Nanobody design against a Fulvivirga DUF6702 family protein

An aspartate sits on a strand of this DUF6702 family protein from Fulvivirga, where the starting nanobody's CDR2 and CDR3 both reach it. Around it, acidic side chains mingle with hydrophobic patches. All structures and binding effects described here come from computation, and none has been measured.

Target sequence: MYSLLTIFALSFFTLVASSANTYHAIYISVTEIELHHSELSTVSIKIFSDDLKAAIQNFSGKSTTEPDATFIDQNKEAVSSYINKYFQLSLNNKKVTLEYIDHTLEGDAYFINFGFRMNAPISPLSIKAEYLMELFPTQQNVVKINFENEQRFLKFDSSTDTQSVNFD

Starting nanobody: EVQLVESGGGLVQAGGSLRLSCAASGFTLSKHMTYWYRQAPGKEREWVAAISSDGNTFYADSVKGRFTISRDNSKNTVYLQMNSLKPEDTAVYYCNVQVRRFLQGNKHYWGQGTQVTVSS

Structure prediction before any mutation:
């Protein structure tokens, strides 16, 4: 059985693969949040490498290197600052600062892990995932949230403001 | 086949030290986030420490300053050095690896655990 995230991602890839002789790009990024009481919680952000390069160049005002396996290590502070500015997360009305953990480059996408600690209570969980939207008007950011046995999905586009979720 | 095998547990007196090992086969530990968890009888499993693919380390407050997580890439093994052990540290210790996946979401692989008993 495919998850909702898997079904959404498969639909996206199927659409792209079915294009005749023309590639049609959809601007999408996926973030997965694993929330854990009193332990390290993680935010895994999956961003196309060329898109991240463009965003970091725009954000820093500096020419950047090619988006290869060394790019994030060479731009670690800018990447961290960029994500913390454009991916805002609050738990019980307290803003969370995301700490960079690591990354991998898989094909054309960076998988970037950030961490934070939290204590109860966690509700409301408020998210604004607006990264890449300053560059790409059609950008969509999907956020999957895992907490205990619950999953929630949020979608953000340029018209979407902060969304909140309660866990009971 | 992915396997994680913990070892190094045993009986130790309070104030003593133990070094736990987690040996991996079927994948490369240095490409993933690795965790130590523990579970005492009648209690929920709790996180102890983590080491990232970049070698950054993270600790639960209850073990900070006493436990050290490390990795030997040549042996594909993660360690937990436990110093100044207390009876409260008595638990089965588990190794866990987080594998990041775009389509299916993150997946955790678990070892079978190793018993640590701290006598007073």
């Amino acid at each position: 059985m495919y998850s909702l995230l898997t079904i959404f991602a498969l639909s996206f890839f199927t659409l792209v693969a079915s294009s005749a002789n023309t590639y049609h790009a959809i601007y999408i990024s996926v973030t997965e949040i694993e929330l854990h009481h009193s332990e390290l919680s993680t935010v895994s952000i999956k961003i196309f490498s060329d898109d991240l390069k463009a965003a970091i160049q725009n954000f820093s005002g500096k020419s950047t290197t090619e988006p290869d396996a060394t790019f994030i290590d060479q731009n670690k502070e800018a990447v961290s600052s960029y994500i913390n500015k454009y991916f805002q997360l609050s738990l019980n009305n307290k803003k969370v600062t995301l700490e960079y953990i690591d990354h991998t480059l898989e094909g054309d996408a960076y998988f970037i892990n950030f961490g934070f600690r939290m204590n109860a209570p966690i509700s409301p969980l408020s998210i604004k995932a607006e990264y890449l939207m300053e560059l790409f008007p059609t950008q969509q950011n999907v956020v999957k949230i895992n907490f205990e046995n619950e999953q929630r999905f949020l979608k953000f586009d340029s018209s979407t403001d902060t969304q909140s979720v309660n866990f009971d | 086949e992915v396997q994680l095998v913990e070892s190094g547990g045993g009986l130790v007196q309070a104030g003593g030290s133990l070094r736990l090992s987690c040996a991996a086969s079927g994948f490369t530990l240095s490409k993933h986030m690795t965790y130590w968890y523990r579970q005492a009888p009648g209690k929920e499993r709790e996180w102890v420490a983590a080491i990232s693919s970049d070698g950054n380390t993270f600790y639960a407050d209850s073990v900070k300053g006493r436990f050290t997580i490390s990795r030997d890439n040549s042996k594909n093994t993660v360690y937990l050095q436990m110093n100044s052990l207390k009876p409260e540290d008595t638990a089965v210790y588990y190794c866990n690896v987080q594998v990041r996946r775009f389509l299916q979401g993150n997946k955790h692989y678990w070892g079978q655990g190793t018993q640590v008993t701290v006598s007073s």

Numbering runs sequentially along each chain, and mutations always refer to the binder. The aspartate is target D102, which initially meets binder S52, S53 and R100. CDR3 also covers target V30, E34, K46 and F111, while the framework rests against target E39, L40 and R117. The starting design serves as the current lead until a variant improves on it.

Against the target, the F58->V variant is predicted to perform worse than the current lead. In CDR2, F58 lies against target L40 and I101, whereas the valine variant cannot be placed reliably. Valine may be too short to reach this hydrophobic patch, and F58 stays.

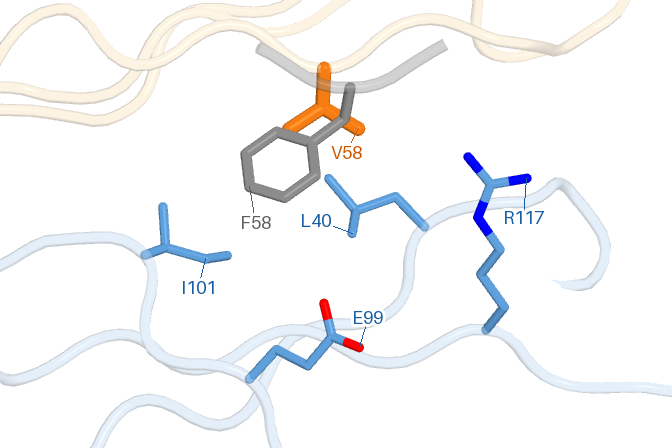
F58->V near target L40, E99 and I101, with the old side chain gray, the new one orange and target residues blue. Dashes in these pictures mark polar contacts in a single prediction; the text goes by what most predictions agree on, which may be fewer bonds.

The predicted effect of S52->G on binding is favorable. S52 in CDR2 presses against target I101 and D102, which glycine only grazes, and binder Q98 gains hydrogen bonds to target T42 and N113. Removing the side chain may let the nanobody settle more comfortably against the strand. This variant becomes the current lead.

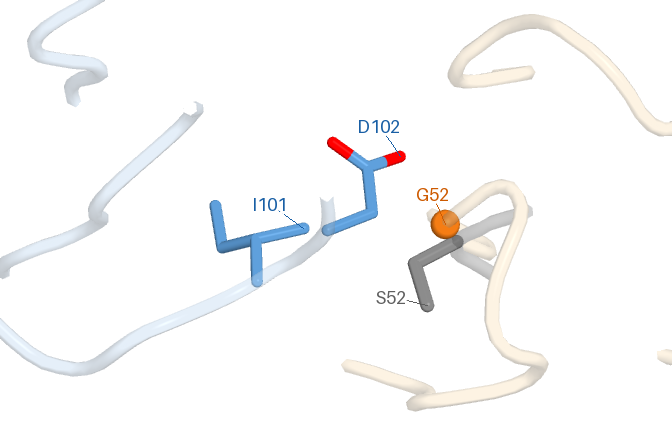
S52->G beside target I101 and D102.

Relative to the current lead, N106->W is expected to bind far worse. N106 in CDR3 hydrogen-bonds to target E34, S44 and K46, and through its backbone to E32. Tryptophan leaves no dependable pose, probably because a bulky ring cannot replace a small amide in this polar network. N106 stays.

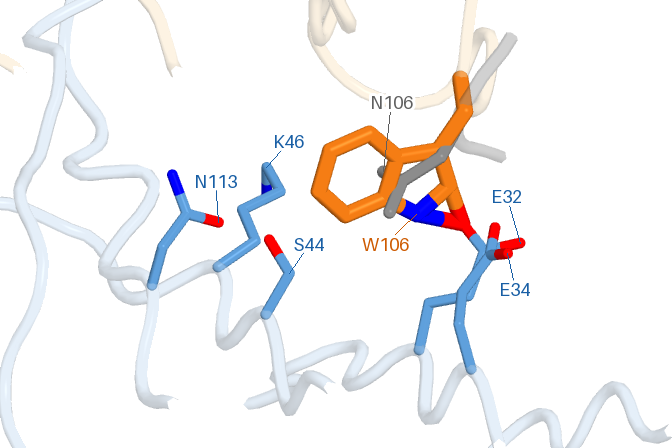
N106->W among target E32, E34, S44 and K46.

The Q98->L variant performs far worse than the current lead in the prediction. Q98 in CDR3 hydrogen-bonds to target E34, T42 and N113. Leucine is similar in size but its side chain cannot form such bonds, which may explain why no convincing complex emerges. Q98 is retained.

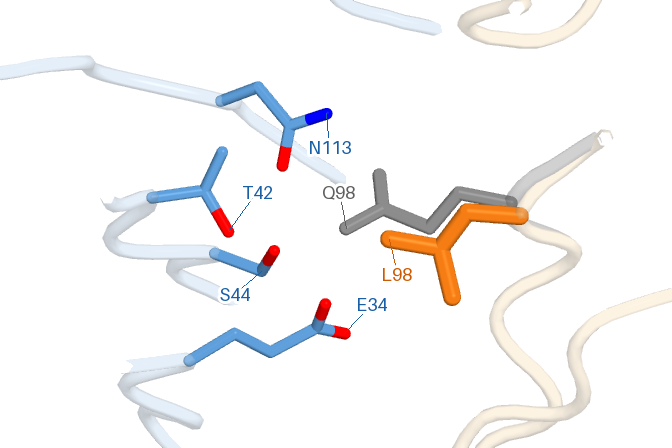
Q98->L overlaid on the earlier design's pose, with target E34, T42 and N113.

Together, Y35->D and S53->G have a strongly unfavorable computed effect. Y35 in CDR1 only brushes target T42, while S53 in CDR2 hydrogen-bonds to target D102. The double variant has no reliable placement. Either added negative charge near an acidic surface or loss of the serine hydroxyl could be responsible, and both mutations are dropped.

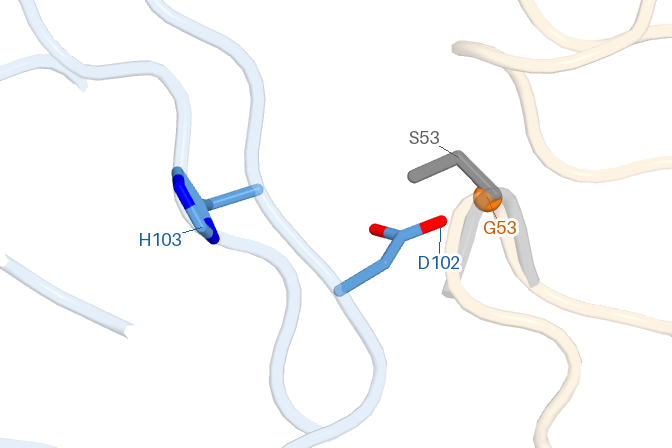
S53->G overlaid on the earlier design's pose, with target D102 and H103.

Compared with the current lead, S53->N with F102->D is predicted to bind far worse. Binder S53 engages target D102, and F102 in CDR3 covers target V30, K46, A109 and F111. With both replaced, the pose is uncertain. Putting a carboxylate on a largely hydrophobic patch is plausibly costly, but the asparagine may contribute too. Neither is kept.

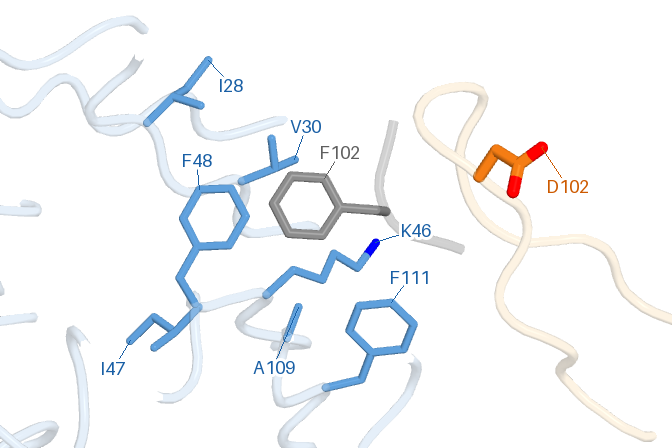
F102->D overlaid on the earlier design's pose, with target V30, K46, A109 and F111.

Against the target, the F58->L variant is modelled as performing better than the current lead. Phenylalanine touches target L40, E99 and I101. Leucine keeps only I101, while binder S53 gains a hydrogen bond to the backbone of target H103. Leucine may offer reach that valine lacks while fitting more easily than the ring. It is carried forward.

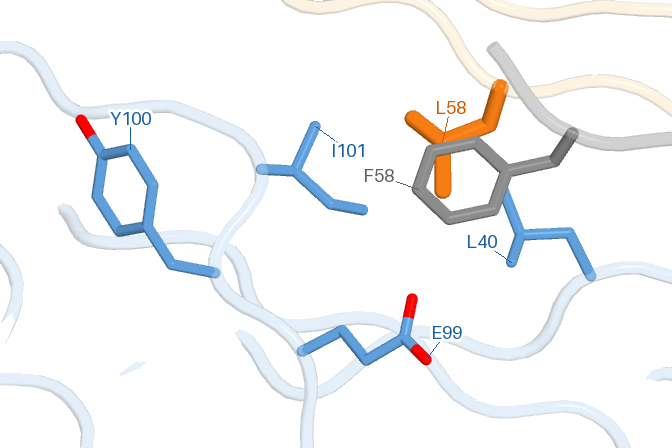
F58->L near target L40, E99 and I101.

The computed effect of R100->W is strongly unfavorable. R100 in CDR3 forms a salt bridge with target D102, hydrogen-bonds to the F111 backbone and lies against F111 and N113. Tryptophan keeps only the packing on F111. The pose shifts, with binder Q98 losing target E34 and T42, and binder F102 leaving target V30. The large indole may displace the loop, and R100 stays.

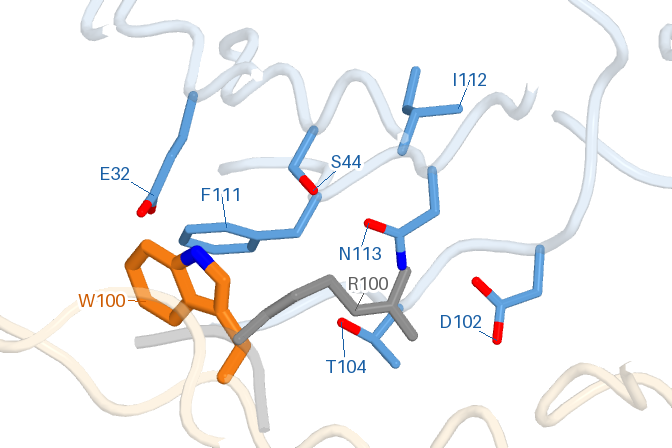
R100->W near target D102, F111 and N113.

Relative to the current lead, L103->P is expected to bind far worse. This CDR3 position trades packing on target L10 for a backbone hydrogen bond to target Y2. Binder S53 loses its bond to target H103, and binder Q98 its bonds to target E34 and T42. Proline's constrained backbone may distort the loop, and the leucine is retained.

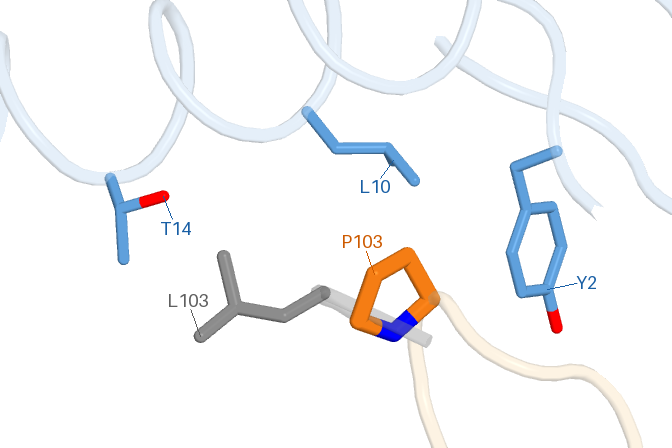
L103->P with target Y2, L10 and T14.

The S53->R variant is predicted to outperform the current lead. Arginine keeps the backbone hydrogen bond and packing at target D102 and replaces the hydroxyl's bond with a salt bridge. The pose shifts, bringing binder M33 onto target D102, binder Y35 onto target L40 and binder L58 onto target E99. Charge pairing and new packing apparently outweigh the accompanying loss of binder Q98's hydrogen bonds. R53 joins the current lead.

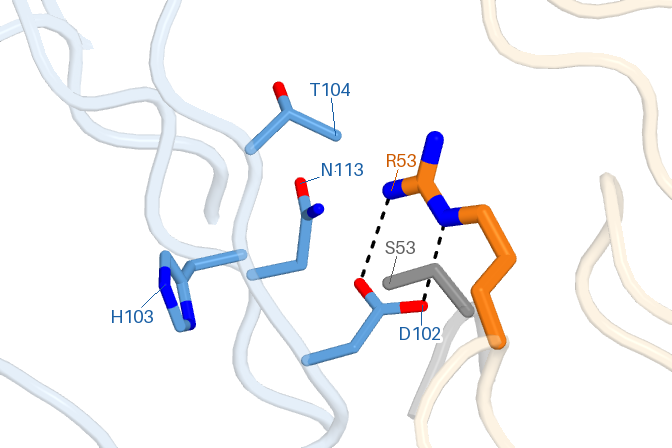
S53->R beside target D102, H103 and T104.

For F102->I, the predicted effect on binding is strongly unfavorable. The binder's ring now spans target V30, E32, S44, K46 and F111, and isoleucine yields no trustworthy pose. Hydrophobicity alone seems insufficient where a broad, flat side chain can cover the sheet. F102 stays.

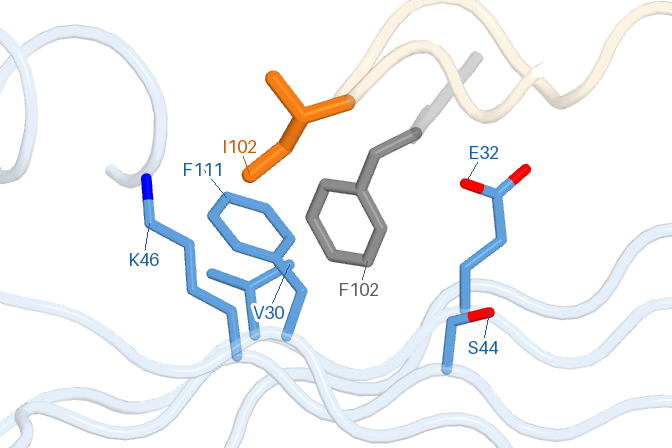
F102->I over target V30, E32, S44, K46 and F111.

Compared with the current lead, Y35->M is expected to bind better. Both side chains rest on target L40, so the local contact does not explain the gain. Elsewhere, binder R53 picks up target H103 and T104 as the salt bridge to target D102 passes from it to binder R100, and binder M33 and N56 give up some contact. Flexible methionine may permit this rearrangement, and it is carried forward.

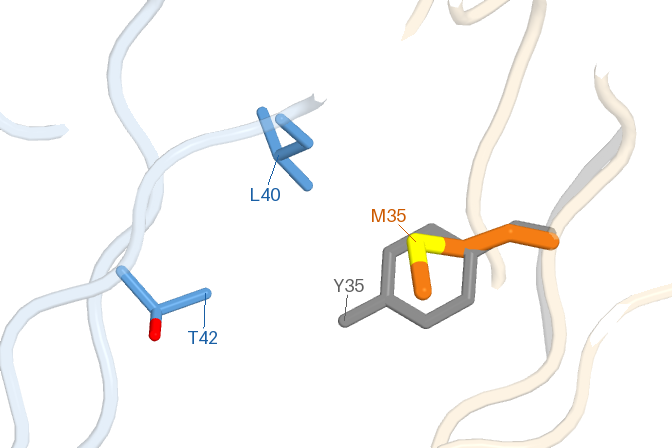
Y35->M beside target L40 and T42.

Against the target, the R100->N variant performs about on par with the current lead in the prediction. Arginine pairs with target D102 and leans on N113, whereas asparagine only skims N113. Binder R53 regains the salt bridge to target D102 while losing H103 and T104, which suggests that either arginine can supply the charge. The current lead keeps R100.

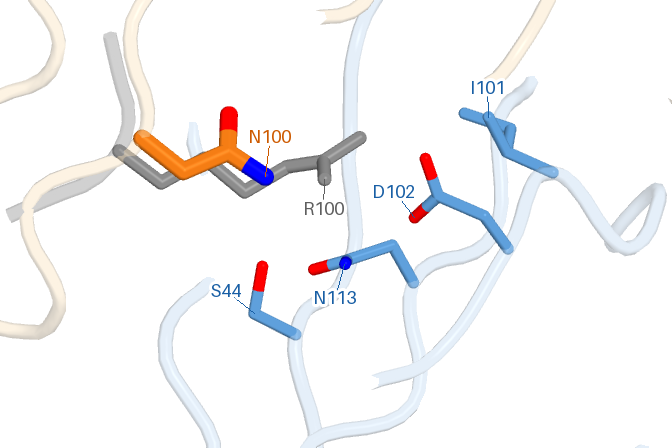
R100->N near target D102 and N113.

Tried with M35 in place, F102->I has a strongly unfavorable computed effect. Isoleucine reaches target F111 but gives up V30, E32, S44 and K46, and neighboring binder L103 loses its packing on target E32. This supports the idea that the ring's breadth matters, and F102 is retained.

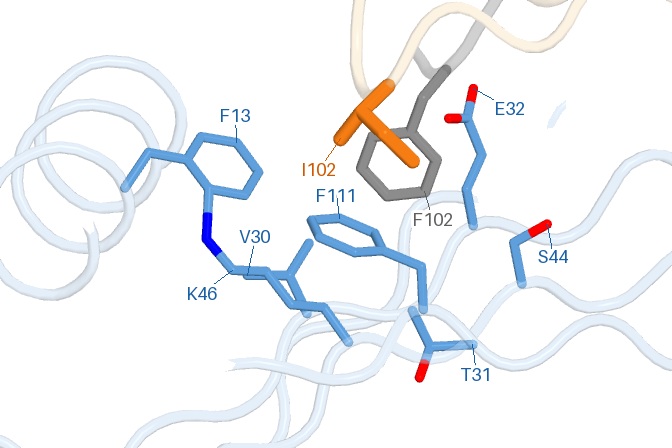
F102->I with target V30, E32, K46 and F111.

Relative to the current lead, R53->K is predicted to bind about the same. Lysine preserves the contacts with target D102 and the H103 backbone, and hydrogen-bonds to target T104 where arginine packs against it. Either long, positive side chain seems suitable, and R53 stays.

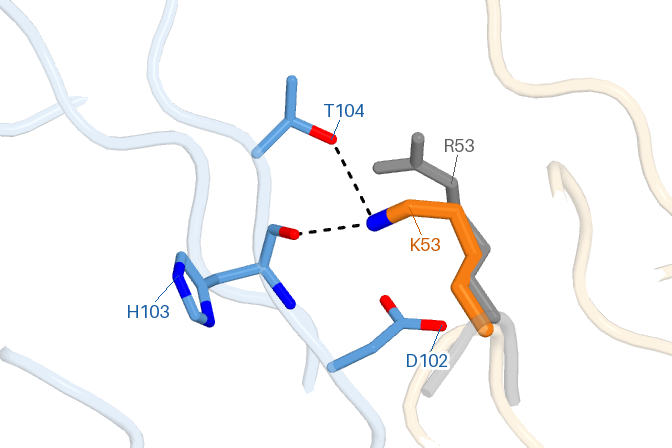
R53->K beside target D102, H103 and T104.

The R53->E variant is modelled as performing far worse than the current lead. Arginine lies along target D102, H103 and T104, but with glutamate the nanobody finds no credible position. Repulsion from target D102 is the likely reason, given that lysine is tolerated. The mutation is dropped.

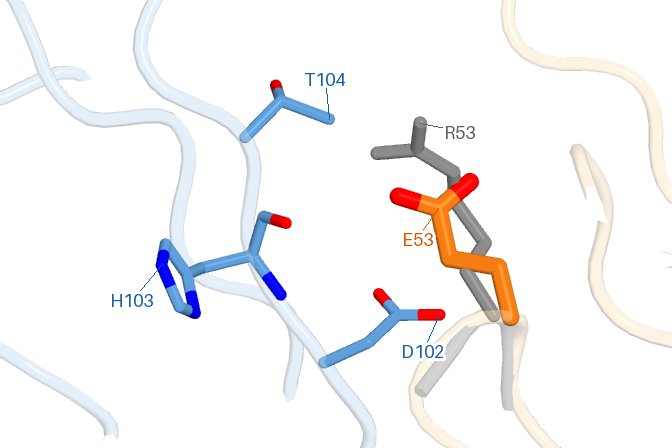
R53->E overlaid on the earlier design's pose, with target D102, H103 and T104.

The predicted effect of the paired reversions R53->S and L58->F is strongly unfavorable. Serine still hydrogen-bonds to target D102, but the backbone bond to that residue is lost, as is contact with H103 and T104. Phenylalanine adds target L40 while binder M35 loses it, hinting at competition for that spot. Binder R45 and L103 also lose their links to target E39 and K144, respectively. The cost cannot be divided between the mutations, and neither is kept.

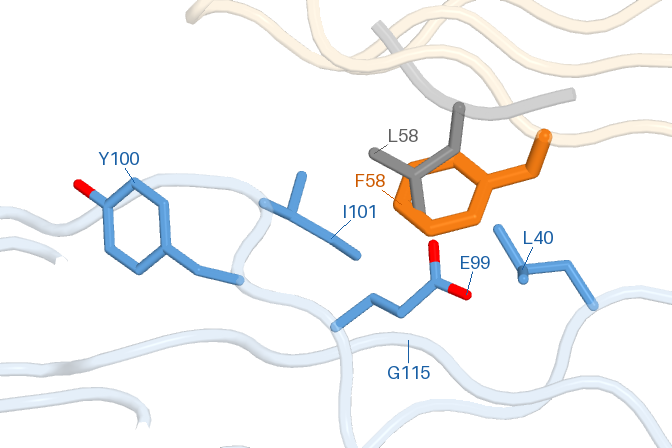
L58->F near target L40, E99 and I101.

Relative to the current lead, D54->Q with R100->F is expected to bind better. D54 in CDR2 hydrogen-bonds to target Y100 and touches D102, but sits near the like charge of D73. Neutral glutamine instead rests on target D73 and H103 and bonds to the H103 backbone. Binder F100 lies against target T42 and N113, leaving binder R53 to take over the salt bridge with target D102, and binder N56 gains a hydrogen bond to target K76. Relief of repulsion and packing by a ring smaller than tryptophan's may both help, though neither is isolated. Both mutations are kept.

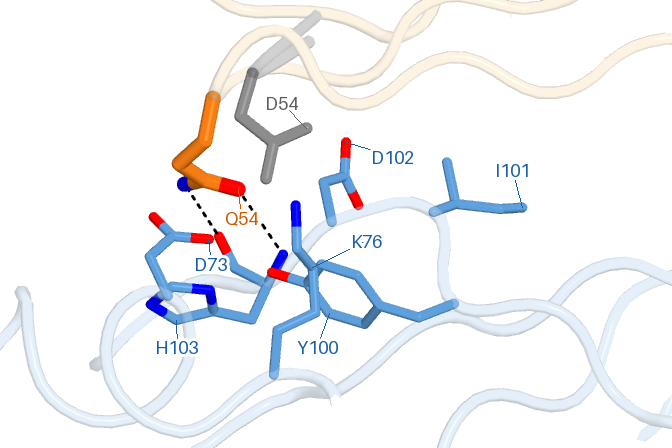
D54->Q among target D73, K76, Y100, D102 and H103.

The best design overall carries Y35->M, S52->G, S53->R, D54->Q, F58->L and R100->F. It is predicted to bind far better than the starting nanobody, and its interface is modelled with confidence.

Final nanobody: EVQLVESGGGLVQAGGSLRLSCAASGFTLSKHMTMWYRQAPGKEREWVAAIGRQGNTLYADSVKGRFTISRDNSKNTVYLQMNSLKPEDTAVYYCNVQVFRFLQGNKHYWGQGTQVTVSS

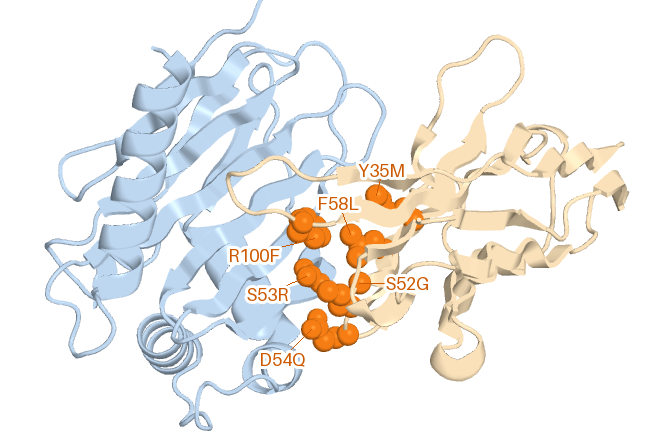
The whole final complex, with the target pale blue, the binder pale orange and side chains that differ from the start as orange spheres.

The predictions favor a binder that meets target D102 with a long, positive side chain at position 53, either arginine or lysine, next to glycine at 52. They also favor phenylalanine at binder 102 across target V30, K46 and F111, leucine at binder 58 on target I101, and methionine at binder 35 on target L40. Glutamine at binder 54 and phenylalanine at 100 are supported only as a pair. Elsewhere in CDR3, L103, Q98 and N106 are preferred over the replacements tried, although the earlier hydrogen bonds of Q98 and N106 are absent from the final interface.

On the binder, the predictions argue against negative charge at 53, valine at 58, isoleucine at 102, leucine at 98, proline at 103 and tryptophan at 100 or 106. Aspartate at 35 or 102 is also suspect against this acidic site, though each appears only alongside another mutation.